# A nanobody against a Streptomyces helix-turn-helix protein

The target is a helix-turn-helix domain-containing protein from Streptomyces.

Target sequence: MSVHLLFAAADLSPRQVTPLQKLALMKIADSADDQTRISTPTLQRIASWAGVSENQADEIVWELAESGLLAVDRHEDEVSYRVFPDGVPSLRHR

Starting nanobody, numbered sequentially along the chain: EVQLVESGGGVVQPGGSLRLSCVASRIIVSSTAMAWYRQTPGNQRDWLATIYRKGHISYADSVKGRFTVSRDNAKNTVYLQMNSLRPEDTALYYCRDERRGYWGQGTLVTVSS

Folding the sequences together gives this model.
């Protein structure tokens, strides 16, 4: 569990993520190891947290991957994530 | 059944170029994240690049600047343009539907003088 990564996800702006994307990312970040950033929540748990179907959660996960906020590592039937909510440049960065 | 068929592999000299194709059936390449991998004997498959639904492309550092991914939605095909080829690029090249886990059969690229 990483409180740091969870709050970094919560602080993302509306220009970076939609509300559902933020909720999903917050769940993935909540379950992440603070040092490795590796998180292994099931798609079902992500969907439940975000209040969406598993199909919608899958779409959201891949949208987050496309924006660079997480990486998806798939090995056969096992899925893990690496999460980067604090590594995404703010639109107001200096 | 989902099928991914790679083609365009062959023998090329160092410094040369090659374009690989991955034609998909029973999936739409723009509805998923499509990726390229390569494998040398005795090693695991190495990730090279991914093109996502909305067109963003991520590259492995080892190929950034030399390899380019593109997608032709009308032909349901993803391409890998490989430039400035080196002997260490010799491998079996695969495309993959990253969201569903489907692999192609691979196409062989050999870079030698």
């Amino acid at each position: 569990m990483s409180v740091h990564l969870l709050f970094a996800a919560a602080d993302l702006s509306p220009r970076q993520v939609t509300p559902l994307q933020k909720l999903a990312l917050m769940k993935i970040a909540d379950s992440a190891d603070d040092q490795t950033r590796i998180s292994t929540p099931t798609l079902q748990r992500i969907a439940s947290w975000a209040g969406v179907s598993e199909n919608q959660a899958d779409e959201i996960v891949w949208e987050l991957a496309e924006s660079g906020l997480l990486a998806v590592d798939r090995h056969e039937d096992e899925v893990s994530y690496r999460v980067f909510p604090d590594g995404v440049p703010s639109l107001r960065h200096r | 059944e989902v099928q991914l068929v790679e083609s365009g592999g062959g023998v090329v000299q160092p410094g040369g170029s090659l374009r690989l194709s991955c034609v998909a059936s029973r999936i739409i390449v723009s509805s998923t994240a499509m990726a390229w991998y390569r494998q040398t004997p005795g090693n695991q498959r190495d990730w090279l690049a991914t093109i996502y639904r909305k067109g963003h492309i991520s590259y492995a550092d080892s190929v950034k600047g030399r390899f380019t991914v593109s997608r032709d939605n009308a032909k349901n095909t993803v391409y890998l343009q490989m430039n400035s080829l080196r002997p260490e690029d010799t491998a079996l090249y695969y495309c993959r539907d990253e969201r569903r886990g489907y692999w192609g059969q691979g196409t062989l690229v050999t870079v030698s003088s």

All structures and binding effects described here come from computation, and none has been observed experimentally.

## CDR2, CDR3 and the target's helix and strand

The first variant combines R53E and K54Y in CDR2, and it ranks far lower than the starting design. Originally, binder Arg53 forms a salt bridge with target Glu59, while binder Lys54 rests against target Glu66 and makes a backbone hydrogen bond to it. The variant has no reliable docking position. Replacing positive side chains with an acid and an aromatic ring probably suits this acidic helix poorly.

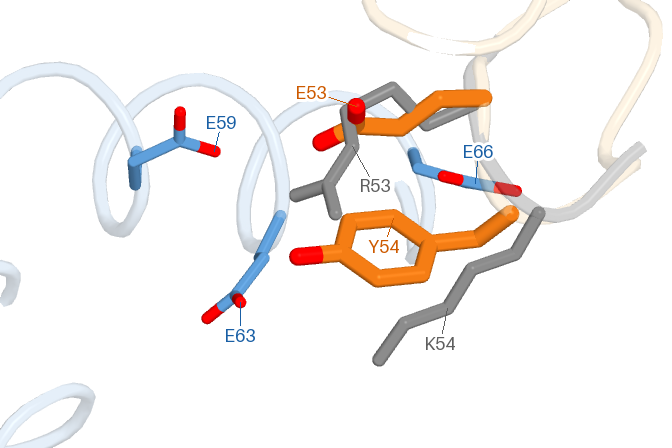
R53E and K54Y are overlaid on the earlier pose near target Glu59, Glu63 and Glu66, with old side chains gray, new ones orange and target residues blue. The close-ups each come from a single predicted structure, whose polar contacts are dashed; the discussion ignores those that don't recur across predictions.

Y52F, also in CDR2, is predicted to destabilize the complex greatly. Binder Tyr52 lies against target Trp62, Ala65 and Glu66, but with phenylalanine the nanobody cannot be placed with confidence. Only a hydroxyl is removed, so that group seems to matter, although the contacts do not show why.

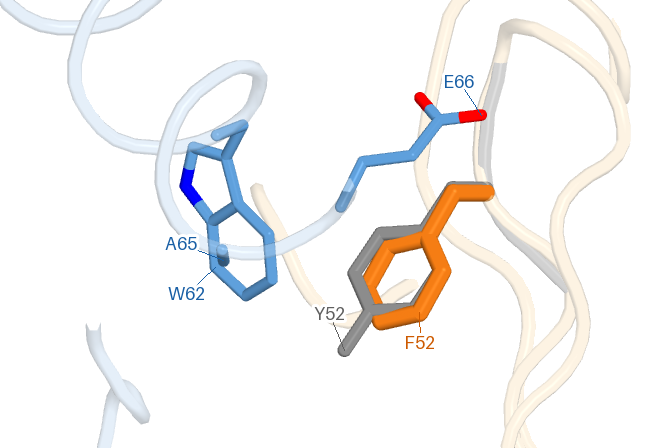
Y52F is overlaid on the earlier pose beside target Trp62, Ala65 and Glu66.

With Y52L, the nanobody is expected to be a much weaker binder. Leucine offers the same patch neither a flat ring nor a hydroxyl, and no dependable pose emerges. Hydrophobicity alone appears insufficient here.

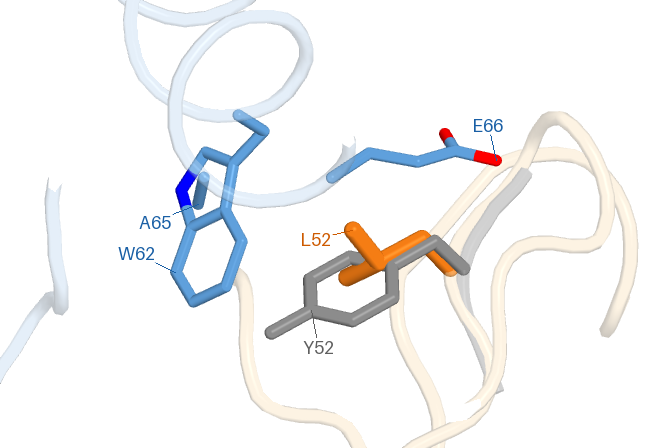
Y52L is overlaid on the earlier pose beside target Trp62, Ala65 and Glu66.

In CDR3, R96I and E98G together are predicted to be very harmful. Binder Arg96 only grazes target Arg74, whereas binder Glu98 leans on target Trp62. The variant's placement is uncertain. Glycine leaves no side chain to cover the tryptophan and may loosen the loop, though either mutation could be responsible.

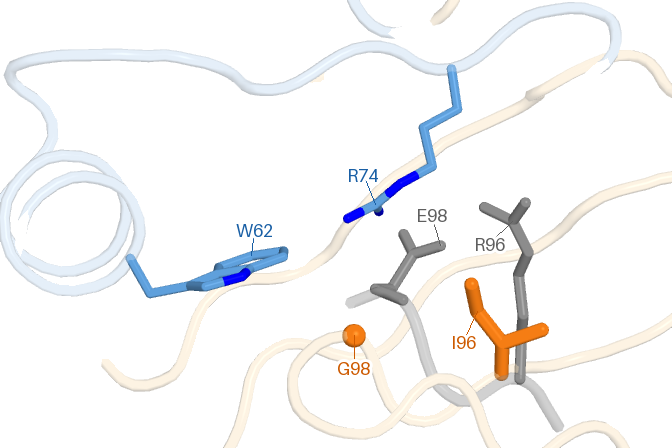
R96I and E98G are shown with target Trp62 and Arg74.

The CDR2 pair Y52H and R53H ranks far lower. Histidine is smaller than the tyrosine that covers target Trp62, Ala65 and Glu66. It is also mostly neutral, making it a poor substitute for arginine opposite target Glu59. Either change might account for the lack of a settled pose.

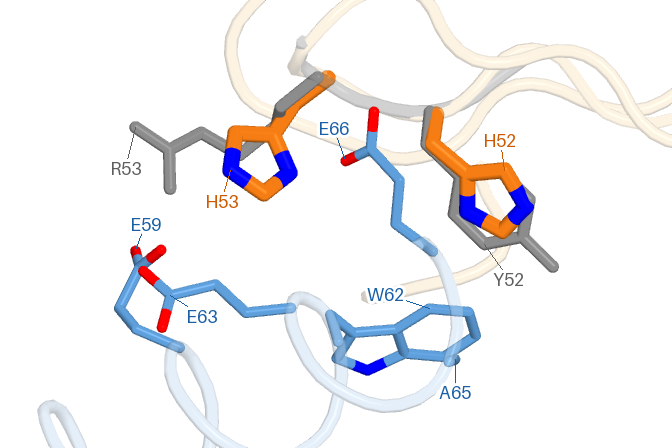
Y52H and R53H are overlaid on the earlier pose near target Glu59, Trp62, Glu63, Ala65 and Glu66.

Combining R96F and G101S in CDR3 is expected to give a weaker binder. Both original residues merely brush target Arg74, yet the variant has no trustworthy pose. Such light contacts do not explain the result, and an effect on loop shape is one possibility.

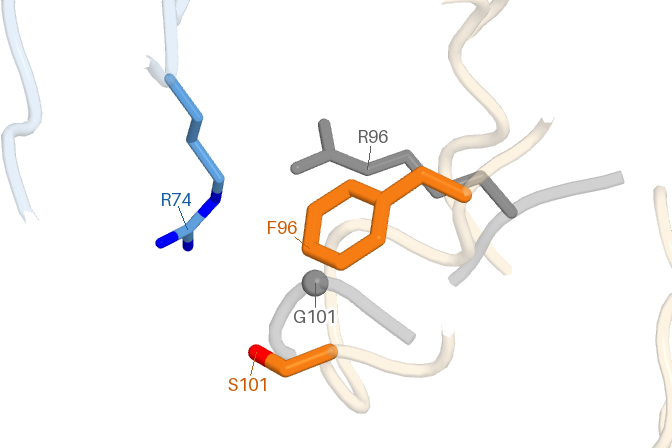
R96F and G101S are shown near target Arg74.

R53L on its own is predicted to be harmless, ranking about level with the starting design. Binder position 53 gives up its salt bridge with target Glu59 and makes a backbone hydrogen bond to target Glu66 instead. The salt bridge therefore seems dispensable in this setting. With no gain, the starting design remains the current lead.

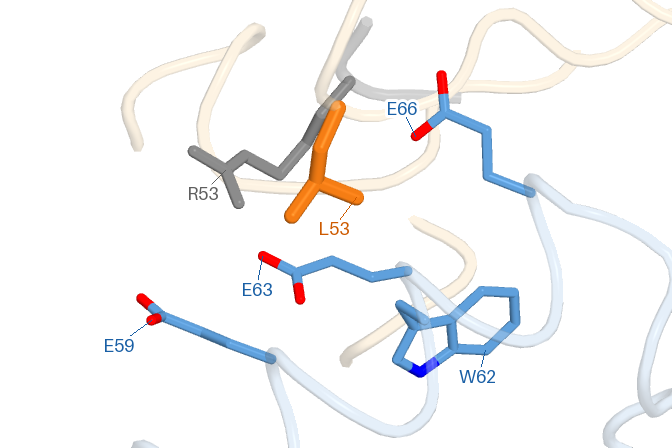
R53L is shown with target Glu59, Trp62, Glu63 and Glu66.

A variant with H56Y in CDR2 and R96H in CDR3 ranks lower. Binder His56 originally sits against target Glu66 with a backbone hydrogen bond, and binder Arg96 skims target Arg74. The new arrangement is too uncertain to read. This is another setback that involves replacing Arg96, but always alongside a second mutation.

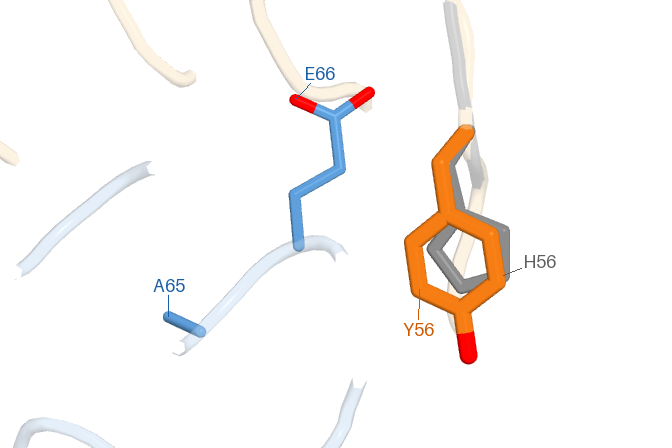
H56Y is overlaid on the earlier pose beside target Ala65 and Glu66.

## The surface around target Trp62

A33V in CDR1 and S58D in CDR2 are together predicted to stabilize the complex. Binder position 33 touches target Trp62 before and after, and valine's extra methyl groups may fit the indole ring more snugly. Binder Ser58 has no consistent partner, while the new aspartate just reaches target Arg92. The gain cannot be assigned to either mutation, and it comes even though binder Arg53 and Arg99 lose their salt bridges with target Glu59. This variant becomes the current lead.

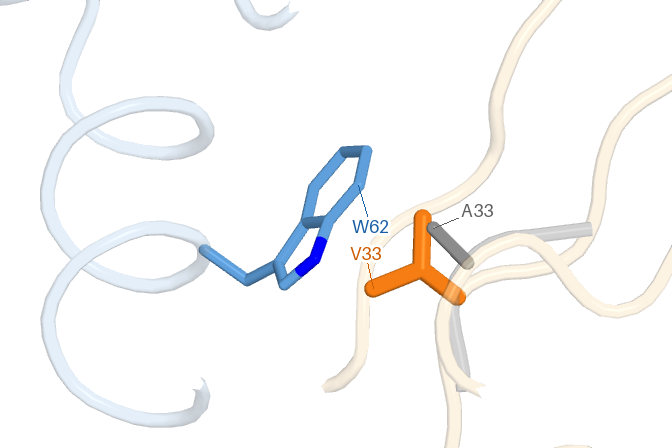
A33V is shown against target Trp62.

Adding T50Y and H56K in CDR2 gives a design that ranks higher. Binder Thr50 makes no lasting contact, but tyrosine reaches target Trp62. Lys56 keeps the packing and backbone hydrogen bond that histidine has with target Glu66, and its positive charge should suit that acid.

The nanobody also shifts. Binder Arg53 regains its salt bridge with target Glu59, binder Glu98 forms one with target Arg74, and binder Arg99 hydrogen-bonds to the backbone of target Asn55. The benefit may thus be spread across the interface. Both mutations are carried forward in the current lead.

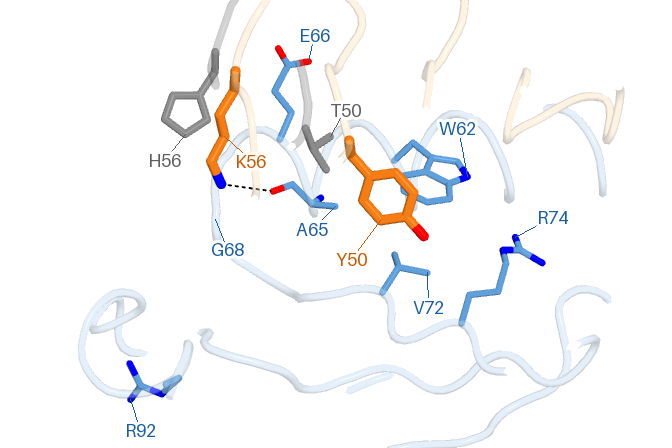
T50Y and H56K are shown with target Trp62, Ala65, Glu66, Gly68, Val72, Arg74 and Arg92.

D58E in CDR2 with R99K in CDR3 is predicted to be very harmful. In the current lead, binder Asp58 has no regular partner. Binder Arg99, by contrast, hydrogen-bonds to target Asn55, forms a salt bridge with the target's own Asp58, and lies across target Glu59 and Trp62. The variant yields no reliable pose. Losing the arginine is the more obvious suspect, but this pair cannot establish that.

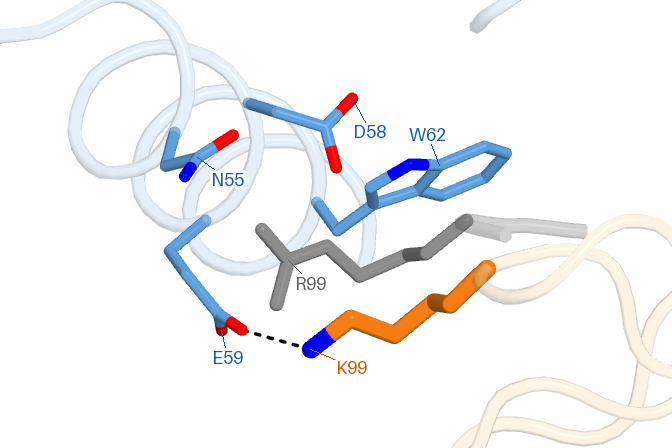
R99K is shown with target Asn55, Asp58, Glu59 and Trp62.

Y52F, now made in the current lead, is expected to give a weaker binder. This time a pose is available, and phenylalanine still covers target Trp62, Ala65 and Glu66. Elsewhere, binder Arg99 loses its hydrogen bond to the backbone of target Asn55. The hydroxyl is favored in both backgrounds, perhaps because a polar tip suits the neighboring glutamate.

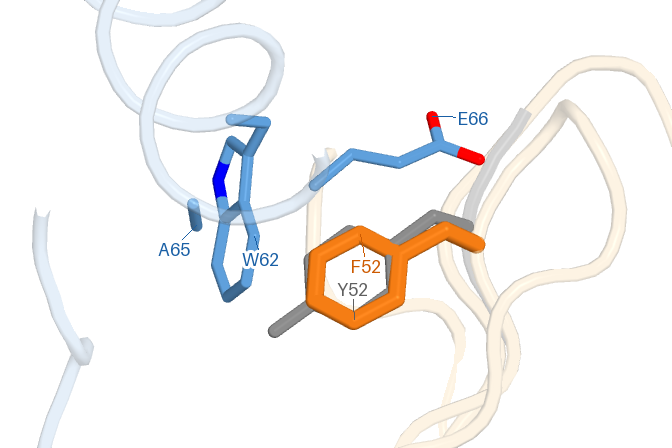
Y52F is shown with target Trp62, Ala65 and Glu66.

Together, V33T and Y50V are predicted to destabilize the complex severely. Threonine keeps the contact of binder position 33 with target Trp62, though it is more polar, while valine at 50 no longer reaches the ring. The nanobody moves, and binder Glu98 loses its salt bridge with target Arg74. Binder Trp47 now touches target Arg92, and binder Arg99 gains a backbone hydrogen bond to target Arg74, but these apparently cannot make up for the losses.

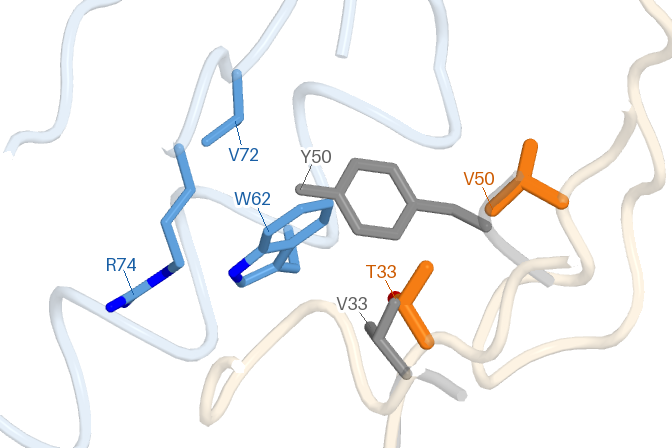
V33T and Y50V are shown with target Trp62, Val72 and Arg74.

## The charged residues around target Glu59

R99Y ranks far lower than the current lead. Tyrosine at this CDR3 position still lies on target Glu59 and Trp62, but arginine's hydrogen bonding to target Asn55 and salt bridge with target Asp58 disappear. The pose changes, and binder Arg53 loses its salt bridge with target Glu59. Packing without positive charge seems inadequate here.

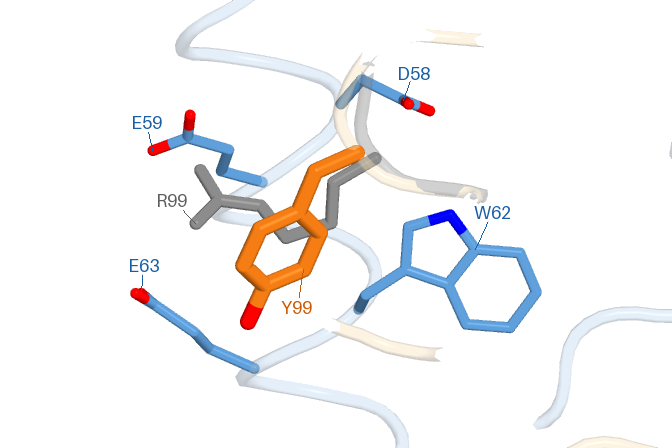
R99Y is shown with target Asp58, Glu59, Trp62 and Glu63, with the old binder overlaid on the new pose.

R99K alone is predicted to be harmful. Lysine stays against target Trp62 and forms a salt bridge with target Glu59, but lets go of target Asn55 and Asp58. Its charge may explain why it fares better than tyrosine. Arginine's broad guanidinium group, however, can donate hydrogen bonds to several partners at once, which lysine's small tip does less well.

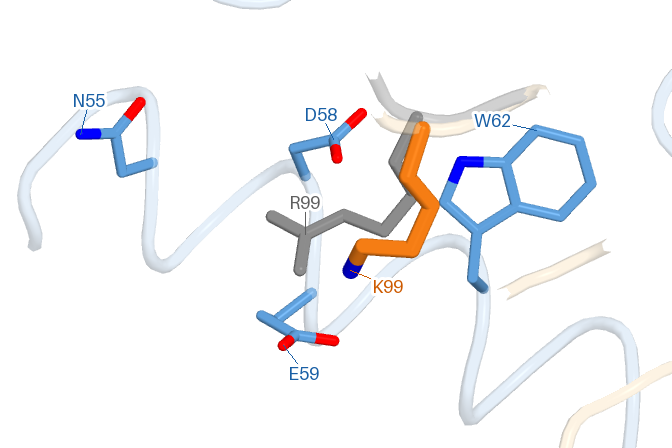
R99K is shown with target Asn55, Asp58, Glu59 and Trp62.

With R53K in CDR2, the nanobody is expected to be a much stronger binder. In the current lead, binder Arg53 forms salt bridges with target Glu59 and Glu63, and lysine keeps only the link to Glu59. Meanwhile, binder Tyr50 gains a hydrogen bond to the backbone of target Val72, binder Arg96 settles against target Arg74, and binder Arg99 loses its bond to the backbone of target Asn55.

The local contacts do not explain so large a gain. The slimmer lysine may let the rest of the interface seat better. R53K joins the current lead.

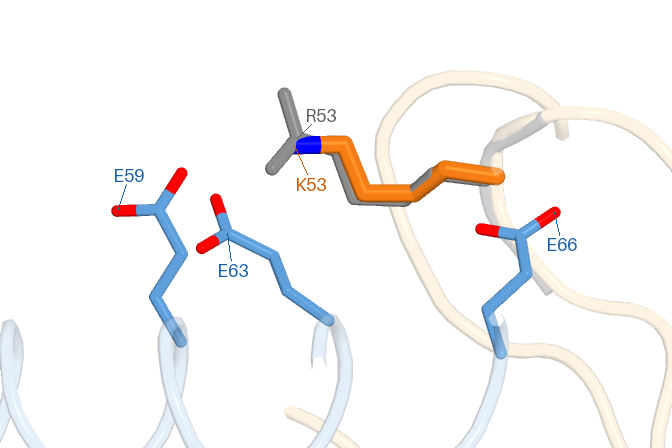
R53K is shown with target Glu59, Glu63 and Glu66.

## The target strand at Val72 and Arg74

Y50M and E98M together rank lower. Both methionines touch target Trp62, but binder position 50 loses its hydrogen bond to the backbone of target Val72. Binder position 98 trades its salt bridge with target Arg74 for packing and a backbone hydrogen bond. Binder Arg96 comes away from that same arginine, while binder Arg99 regains the backbone of target Asn55. Covering the tryptophan seems insufficient without the polar side-chain links to the strand.

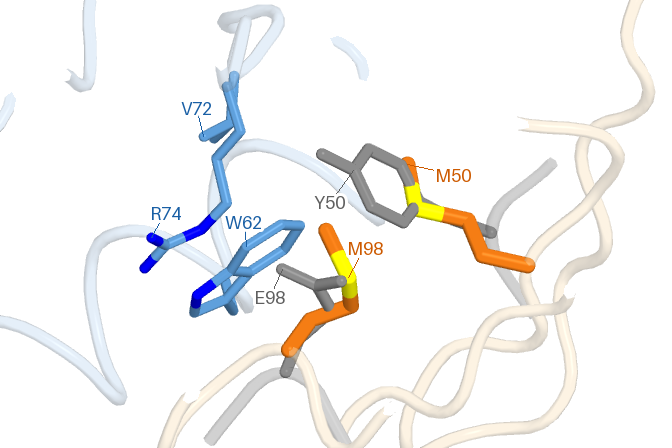
Y50M and E98M are shown with target Trp62, Val72 and Arg74.

E98I by itself is predicted to destabilize the complex greatly. Isoleucine lies against target Trp62 and Arg74 but cannot form glutamate's salt bridge. Again binder Arg96 loses its hold on target Arg74, and binder Arg99 recovers its bond to the backbone of target Asn55. Binder Glu98 may help offset the repulsion between the two neighboring arginines, binder Arg96 and target Arg74.

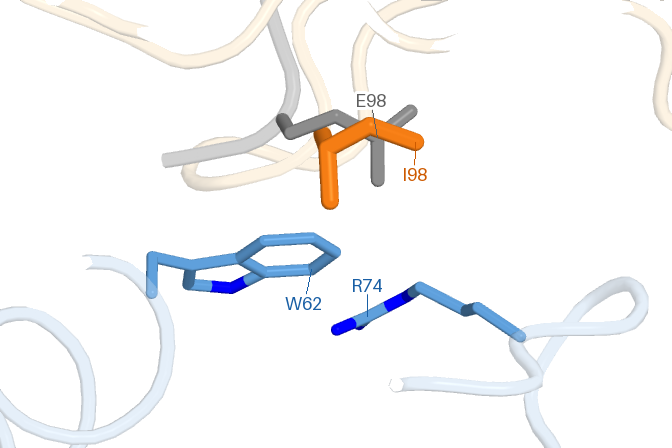
E98I is shown with target Trp62 and Arg74.

## The whole interface

The best design overall carries A33V, T50Y, R53K, H56K and S58D. It ranks far higher than the starting design, and its interface is predicted with confidence.

Final sequence: EVQLVESGGGVVQPGGSLRLSCVASRIIVSSTVMAWYRQTPGNQRDWLAYIYKKGKIDYADSVKGRFTVSRDNAKNTVYLQMNSLRPEDTALYYCRDERRGYWGQGTLVTVSS

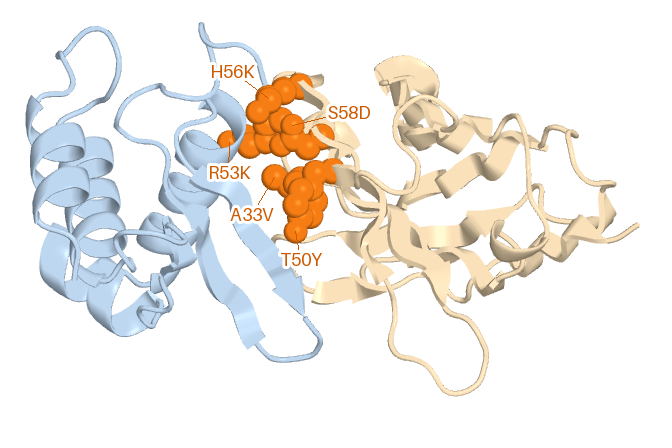
The final complex is shown with the target pale blue, the binder pale orange and the side chains that differ from the start as orange spheres.

The predictions favor surrounding target Trp62 with binder Val33, Tyr50, Tyr52, Glu98 and Arg99. Position 52 prefers tyrosine, even over phenylalanine. Tyrosine also suits position 50, where it reaches both the tryptophan and the backbone of target Val72, although it and Val33 are only tested in paired mutations.

Along the acidic helix, the predictions favor positive side chains of particular shapes. Arginine at binder position 99 engages target Asn55 and Asp58, and lysine at 53 pairs with target Glu59. Binder residues 54 to 56 hold target Glu66 through backbone hydrogen bonds, with lysines at 54 and 56 lying against it. Opposite target Arg74, the preference switches to an acid, binder Glu98.

The changes to avoid are replacing Tyr52 or Arg99, making position 98 hydrophobic and, less certainly, shrinking Tyr50, replacing Arg96 or turning the CDR2 tip acidic. Overall, the predictions favor side chains that cover the tryptophan while their polar ends meet the residues around it.